The site on this target, a bacterial pyridoxamine 5'-phosphate oxidase family protein, poses a problem of mixed chemistry. A loop rich in nonpolar side chains lies beside a helical segment bearing leucines and an arginine, so a binder must cover greasy surface while accommodating charge and exposed backbone groups. The structures and outcomes described here are computed predictions, not laboratory measurements.

Target sequence: MPAPVTSDLVWREIEKRSFAVLSYVNPKGQARSSGIVYVPIDRVLYVRVATESWKAKHIRRNPHVALNVTISKRVPFMPWIDIPDATIAFSGTARVLPMSEVEPKLLEALLGRMIDHANNDDNSIIEIRPTGHFATYGVGVSLLDMRDPEKARGRTPVG

Starting minibinder, 63 residues: SLEELQAYLDEVAEYLKVSASPEQVERYSARFEKEYAAGKITDEKAKIKREFLSELKEHFASQ

Co-folded model of the target and the binder:
Amino acid sequence: MPAPVTSDLVWREIEKRSFAVLSYVNPKGQARSSGIVYVPIDRVLYVRVATESWKAKHIRRNPHVALNVTISKRVPFMPWIDIPDATIAFSGTARVLPMSEVEPKLLEALLGRMIDHANNDDNSIIEIRPTGHFATYGVGVSLLDMRDPEKARGRTPVG
Amino acid sequence: SLEELQAYLDEVAEYLKVSASPEQVERYSARFEKEYAAGKITDEKAKIKREFLSELKEHFASQ
């Protein structure tokens, strides 16, 4: 029996975190990925990037992205005890917003979380809207159940 | 909270009893004591963590 995950449970886990691996496609159709820091607002993920970064350039041309959010299950203060992490994987569509085009309400929501100072032409915001389903491993299940992939894997609509 | 930590450590202990080796548990316990002695584990929760490791060591010694 697969893990009994719900969209609300998965979103709560995403909203507790700020790091993901973002995957995108270059002009040759090849997958690329990088670690990113996100801010979740209203189930949309926002990422600050350098305007001239390769990820910004490639996403402008191809908005289809994928993300993987890792959930650490490590024991506090004893992170060297070897226990498995859980994961949340999903696809999304993204668009790159120059800081000058970010709406005032969004800027206010991001202030102090991602943006410490007013508009900056050197930085842009990637807005990522998840699509389809979350594919999970180890979410909403015990550590013992994570040893069994049939019990550990889950799937639920993004919303 | 100490209750949440205890509950989580109980779950981890059950996992490690079926997933870990005695050698791994000895390494974990030795690492804990080294870090505790060095002042890196100084919170009030150190006793619960030590008892957790001792339970695992006793479990594997009884196998």
């Amino acid at each position: 029996m697969p893990a009994p995950v719900t969209s609300d449970l998965v979103w709560r886990e995403i909203e507790k975190r700020s790091f993901a691996v973002l995957s995108y496609v270059n002009p040759k159709g090849q997958a690329r990925s990088s670690g990113i820091v996100y801010v979740p607002i209203d189930r949309v993920l926002y990422v600050r990037v350098a305007t001239e970064s390769w990820k910004a350039k490639h996403i402008r041309r191809n908005p289809h992205v994928a993300l993987n959010v890792t959930i650490s299950k490590r024991v506090p203060f004893m992170p060297w005890i070897d226990i498995p992490d859980a994961t949340i994987a999903f696809s999304g569509t993204a668009r790159v917003l120059p800081m000058s085009e970010v709406e005032p309400k969004l800027l206010e929501a991001l202030l102090g979380r991602m943006i410490d100072h007013a508009n900056n032409d050197d930085n842009s915001i990637i807005e990522i809207r998840p699509t389809g389903h979350f594919a999970t491993y180890g979410v909403g299940v015990s550590l013992l159940d994570m040893r069994d992939p049939e019990k550990a894997r889950g799937r639920t609509p993004v919303g | 909270s100490l209750e949440e930590l205890q509950a989580y450590l109980d779950e981890v202990a059950e996992y490690l009893k079926v997933s870990a080796s005695p050698e791994q548990v000895e390494r974990y316990s030795a690492r804990f004591e080294k870090e505790y002695a060095a002042g890196k584990i100084t919170d009030e929760k150190a006793k619960i963590k030590r008892e957790f490791l001792s339970e695992l060591k006793e479990h594997f010694a009884s196998q």

In the starting model, binder helix 1 reaches from target K73, V75 and P76 across to L143 and R147. Helices 2 and 3 gather around target F77, M78, W80 and I81. Each variant is made from, and compared with, the best design so far, called the parent sequence.

## Variant 1: S19Y

Predicted binding strength for the S19Y variant is lower than for the parent sequence. Binder S19, on helix 1, has no persistent target contact, and with tyrosine there the complex cannot be modelled reliably. The larger ring may be hard to accommodate in this setting, but no contacts establish a cause.

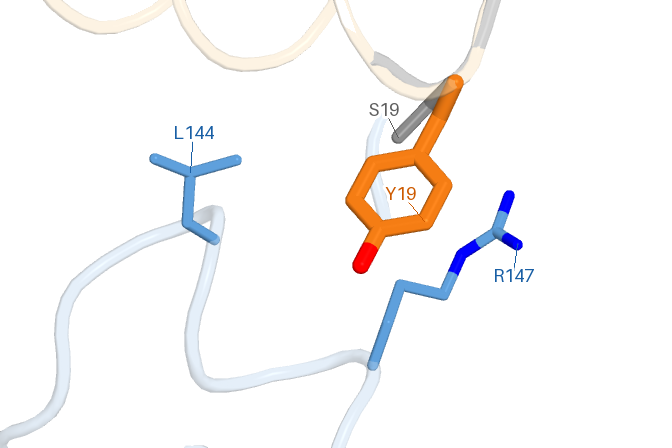
S19Y near target L144 and R147, with the old side chain gray, the new one orange and target residues blue. Here and below, any dashes link polar atoms that lie close in one sampled model; some don't hold up in repeat predictions, and the text doesn't count them.

## Variant 2: E11D/V18G/E35L/K49W

The expected effect of E11D/V18G/E35L/K49W on affinity is detrimental. In the parent sequence, binder E11, E35 and K49 hydrogen-bond to the target's L143 backbone, W80 and P76 backbone respectively, while V18 rests against target R147. The variant has no dependable placement. Glycine could also loosen helix 1, but no single replacement can be blamed.

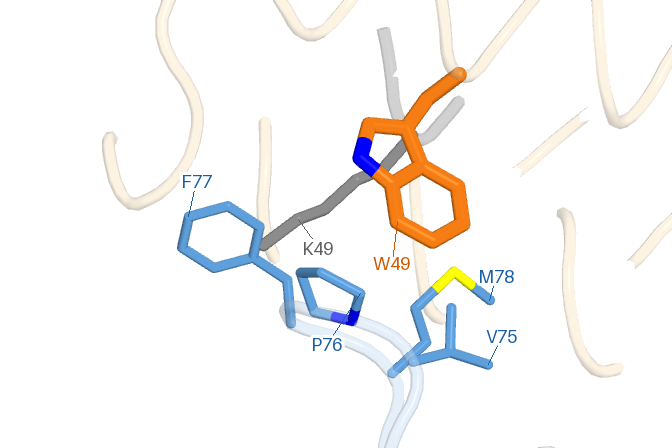
K49W beside target V75, P76, F77 and M78.

## Variant 3: E35R

After E35R, the binder is predicted to roughly match the parent sequence in affinity. On helix 2, arginine still lies against target W80 but lacks glutamate's hydrogen bond to it. Elsewhere, binder K49 loses its bond to target P76, while Y8 and Y28 gain bonds to target R74 and W80. These changes may offset one another, and E35 is retained.

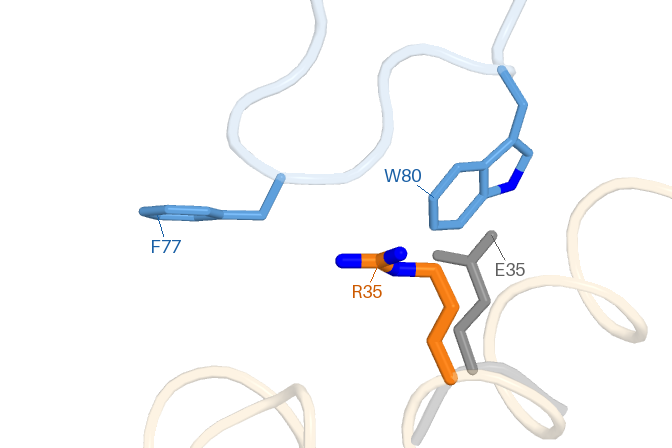
E35R with target F77 and W80.

## Variant 4: E11R/E14K/R31S/F52L

The E11R/E14K/R31S/F52L variant is predicted to be a far weaker binder than the parent sequence. Originally, binder E11 engages target S142 and L143, E14 grazes L144, R31 meets W80, and F52 covers M78 and I81. The new contacts cannot be assigned reliably. Charge reversal near target R147 and smaller side chains against the loop are both plausible costs.

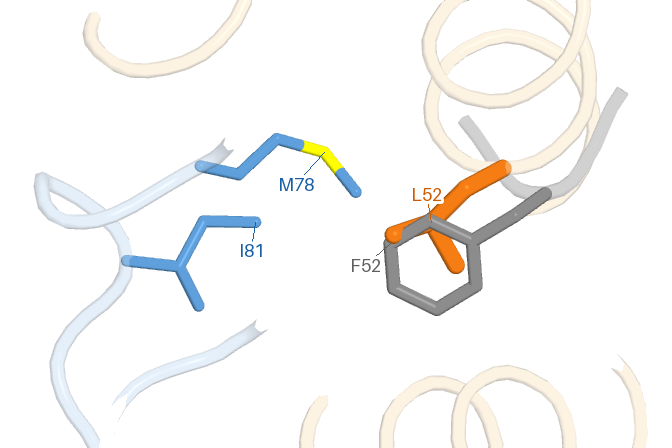
F52L with target M78 and I81.

## Variant 5: L53F

L53F is computed to be favorable for binding. Leucine at this helix 3 position scarcely reaches target M78 and I81, whereas phenylalanine settles against both and also meets W80. The broader ring probably fills space beside the nonpolar loop that leucine leaves open. This variant becomes the parent sequence.

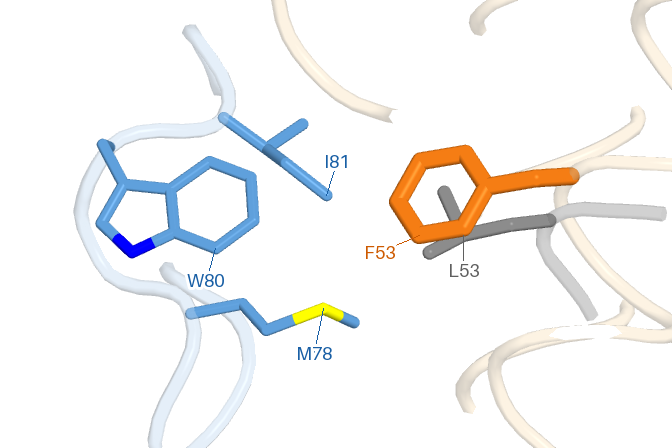
L53F with target M78, W80 and I81.

## Variant 6: Y8W/L16Y/R31Y/K49F

With Y8W/L16Y/R31Y/K49F, the binder is expected to end up binding far worse. Binder W8 hydrogen-bonds to the backbone of target R74 in place of K73, Y16 adds a bond to the target D82 backbone, Y31 stays on W80, and F49 extends from target M78 to V75 and F77. However, binder Y28 loses its own bond to D82, and E35 leaves W80 entirely. The added rings may win their contacts by displacing more useful ones.

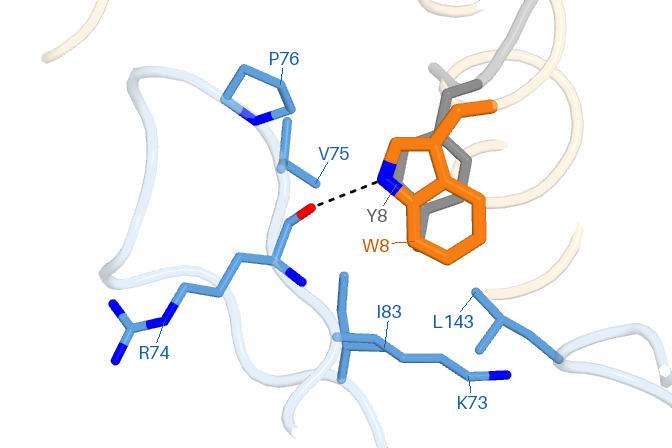
Y8W among target K73, R74, V75, I83 and L143.

## Variant 7: V18T/S19Y/K49M/R50Y

Modelled binding strength for V18T/S19Y/K49M/R50Y is far higher than for the parent sequence. On helix 1, position 18 shifts from target R147 to L144. Binder Y19 exchanges serine's hydrogen bond to R147 for one to the L144 backbone and lies against both residues, while binder Y15 now bonds to R147. On helix 3, M49 contacts target F77 as well as M78, and position 50 remains without a lasting contact.

An uncharged methionine plausibly suits the greasy loop, although these replacements are not separated here. S19Y was unfavorable alone, so its value appears to depend on the surrounding sequence. All four are carried forward.

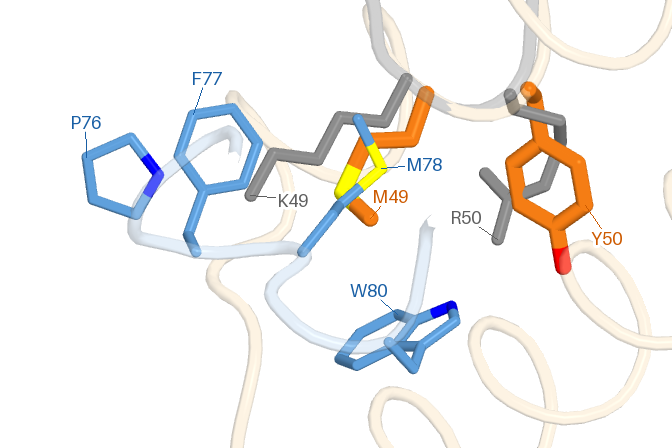
K49M/R50Y with target P76, F77, M78 and W80.

## Variant 8: Y19L

The predicted effect of Y19L on affinity is detrimental. Leucine keeps neither tyrosine's hydrogen bond to the target L144 backbone nor its contact with L144 and R147. Farther along helix 1, binder Y8 also loses its bond to target K73. Nonpolar character alone seems insufficient at position 19.

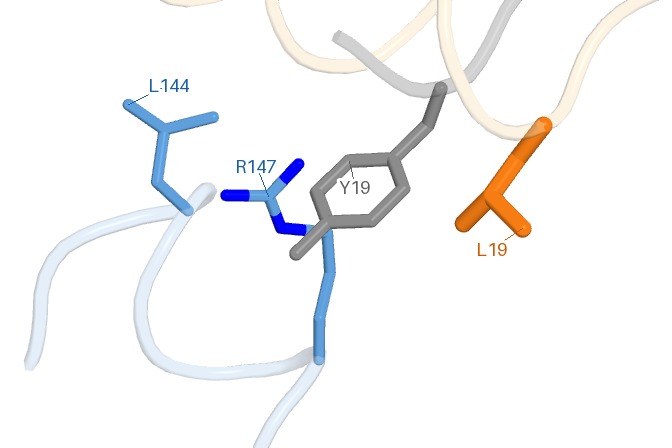
Y19L beside target L144 and R147.

## Variant 9: E11R/V12T/Y15L/F52W

After E11R/V12T/Y15L/F52W, the binder is expected to show a large loss in affinity. Binder E11, V12 and Y15 normally converge on target L143, with Y15 also touching I83 and P84 and bonding to R147, while F52 covers target M78 and I81. No trustworthy arrangement emerges for the variant. Disruption around L143 is a reasonable inference, though the bulkier W52 could contribute.

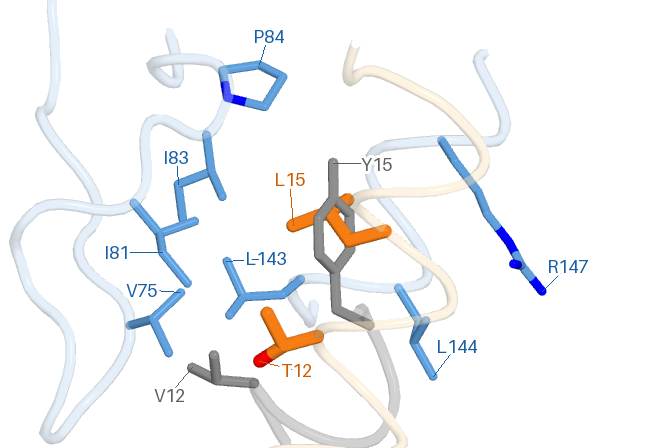
Y15L/V12T with target residues including I83, P84, L143 and R147.

## Variant 10: T18V/Y19S/M49K/F53L

Set against the parent sequence, T18V/Y19S/M49K/F53L is a far weaker binder in the predictions. Binder V18 and S19 contact target R147 but leave L144, and L53 only brushes M78, though K49 regains its bond to the target P76 backbone. Only R50Y now distinguishes this variant from the start, so that replacement alone seems unable to supply the earlier gains.

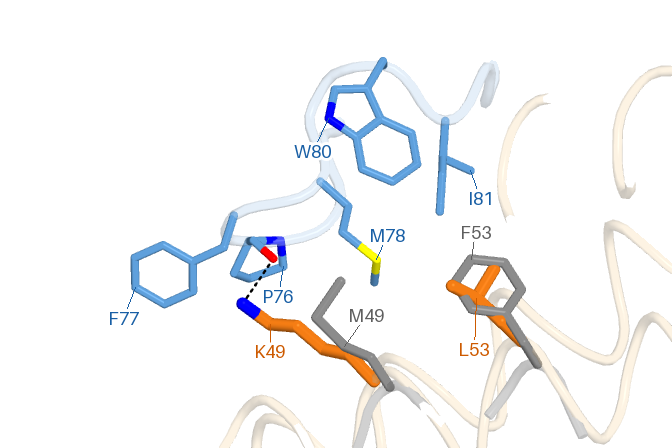
M49K/F53L against target P76, F77, M78, W80 and I81.

## Variant 11: E11I/L16K/E35F/F52M

E11I/L16K/E35F/F52M is predicted to be strongly unfavorable for binding. In the parent sequence, binder E11 bonds to the target L143 backbone, E35 meets W80, and L16 and F52 both contact I81. The variant's placement is uncertain. Isoleucine cannot form a side-chain hydrogen bond, and lysine would bring charge beside nonpolar I81; either might be costly.

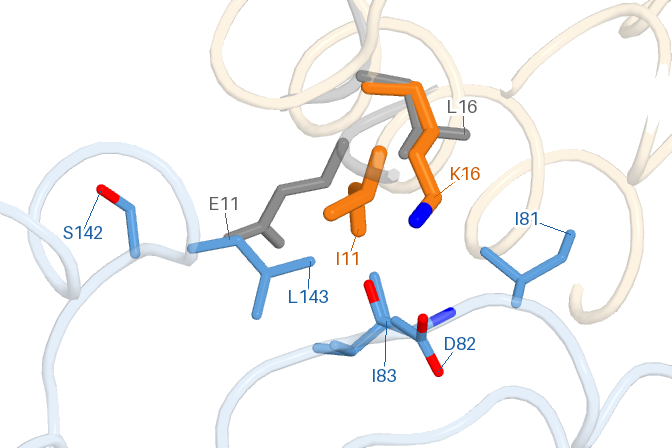
E11I/L16K near target I81, D82, I83, S142 and L143, with the variant laid onto the earlier design's pose.

## Variant 12: E35R

As for E35R in the current parent sequence, the binder is expected to bind about as well as before. Glutamate and arginine each rest against target W80 without a hydrogen bond. Together with the earlier result, this suggests that the sign of the charge matters little here. E35 again stays.

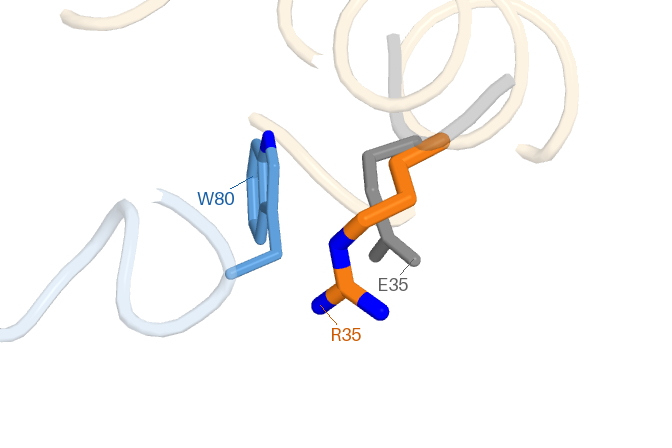
E35R beside target W80.

## Variant 13: Y19F

Computed binding strength for the Y19F variant is lower than for the parent sequence. Phenylalanine preserves contact with target L144 and R147 but cannot hydrogen-bond to the L144 backbone. Since only a hydroxyl is removed, that bond probably matters in this background. It may also help position helix 1, as binder Y8 loses its bond to target K73 and L9 leaves V75.

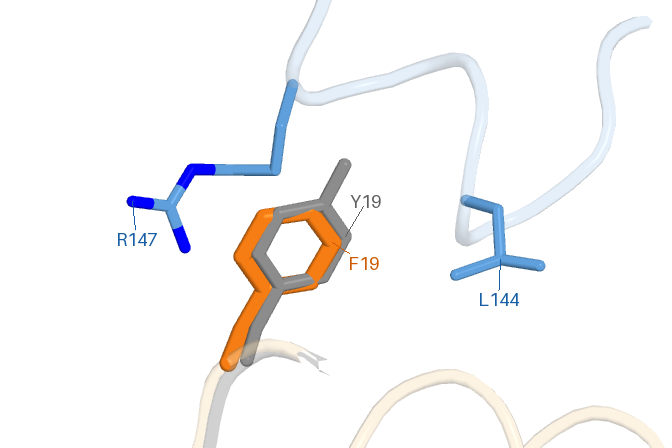
Y19F with target L144 and R147.

## Variant 14: Y8V

The modelled effect of Y8V on affinity is detrimental. Binder Y8 spans target V75 and L143 and bonds to the K73 backbone, whereas valine meets only P76. Binder Y19 also loses its hold on target L144. Tyrosine's reach and hydroxyl may therefore help align helix 1 across both parts of the site.

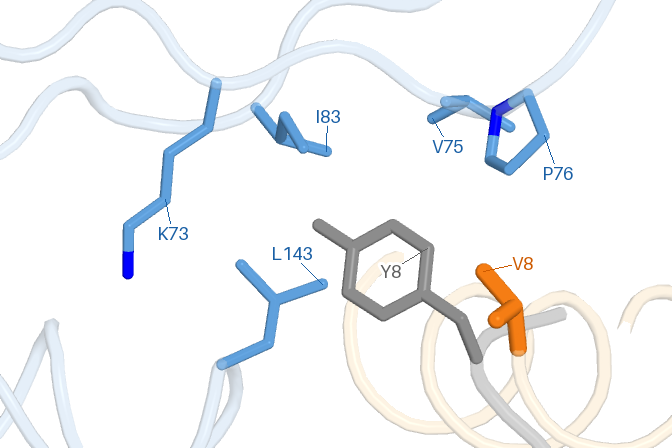
Y8V among target K73, V75, P76, I83 and L143.

## Variant 15: E14D/Y19S/F32L/M49G

After E14D/Y19S/F32L/M49G, the binder is predicted to lose affinity. Binder S19 gives up target L144 and only skims R147, while G49 hardly reaches F77 and M78. Position 14 stays marginal, and L32 makes fuller contact with target M78 and W80 than phenylalanine did. The losses at positions 19 and 49 plausibly outweigh that gain.

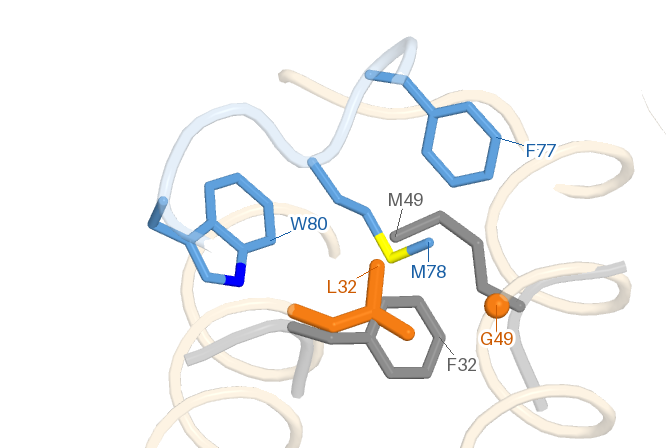
M49G/F32L with target F77, M78 and W80.

## Variant 16: Y8A/E11L/R31D/F53W

The Y8A/E11L/R31D/F53W variant is modelled as a weaker binder than the parent sequence. Binder A8 and L11 touch target F77 and L143 respectively, but the hydrogen bonds from these positions to the target backbone disappear. Binder D31 remains on target W80, while W53 keeps I81 and loses M78. Lost polar anchoring and poorer ring fit may both contribute.

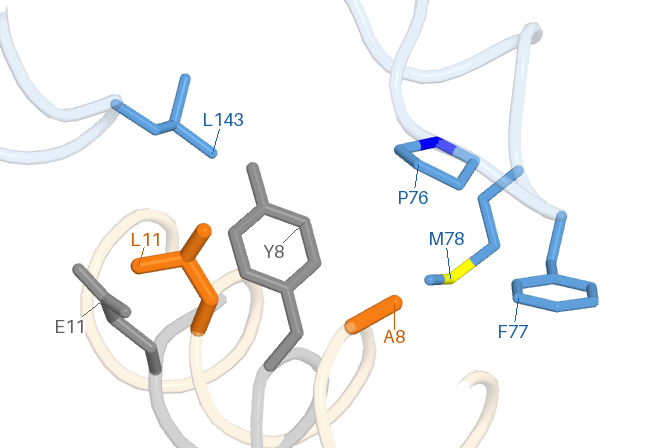
Y8A/E11L near target P76, F77, M78 and L143, with the old binder laid onto the new pose.

## Variant 17: L9Q/E11D/R31V/E35K

L9Q/E11D/R31V/E35K is expected to be unfavorable for binding. Binder Q9 loses leucine's contact with target V75 and merely grazes M78. The shorter D11 gives up target S142 and the L143 backbone bond, and binder Y8 loses its bond to K73. Because V31 and K35 both stay on target W80, helix 1 is the likelier source of the loss.

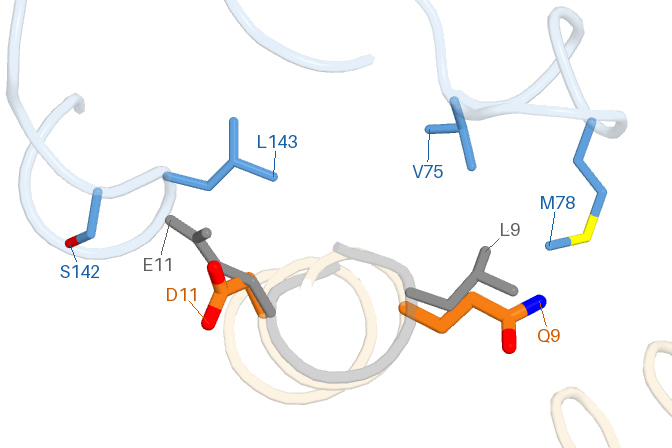
L9Q/E11D with target V75, M78, S142 and L143.

## What the predictions favor

The best design is variant 7, which carries V18T/S19Y/K49M/R50Y/L53F relative to the start. It is predicted to bind far better than the starting design, and its interface is modelled with confidence.

Final sequence: SLEELQAYLDEVAEYLKTYASPEQVERYSARFEKEYAAGKITDEKAKIMYEFFSELKEHFASQ

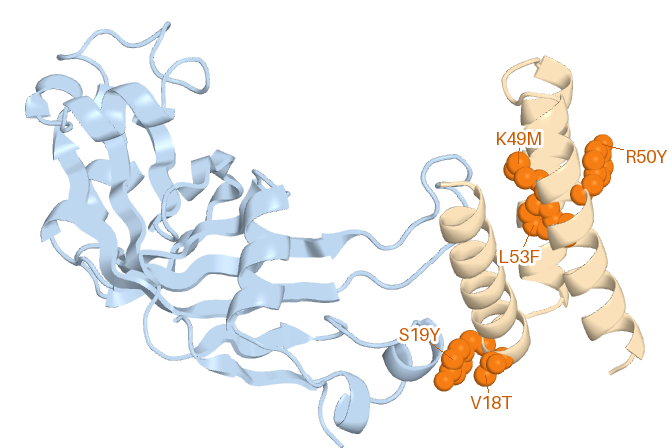
The final complex, with the target pale blue, the binder pale orange and side chains that differ from the start as orange spheres.

On binder helix 1, the predictions favor side chains that combine surface contact with hydrogen bonding. Y8, E11 and Y19 reach the backbones of target K73, L143 and L144, while Y15 covers target I83, P84 and L143 and bonds to R147. Single replacements support Y8 and Y19, the latter only in the final background, which includes T18. The case for E11, Y15 and the nonpolar L9, V12 and L16 rests on contacts and combined replacements.

Against the target loop, the favored surface is largely nonpolar: binder M49 on F77 and M78, and F52 and F53 on M78 and I81, with only F53's benefit isolated. Binder Y28, never varied, adds bonds to target W80 and D82, while position 35 accepts glutamate or arginine. The predictions argue against shortening the helix 1 anchors, removing their hydrogen-bonding groups, or adding aromatic bulk that displaces existing bonds.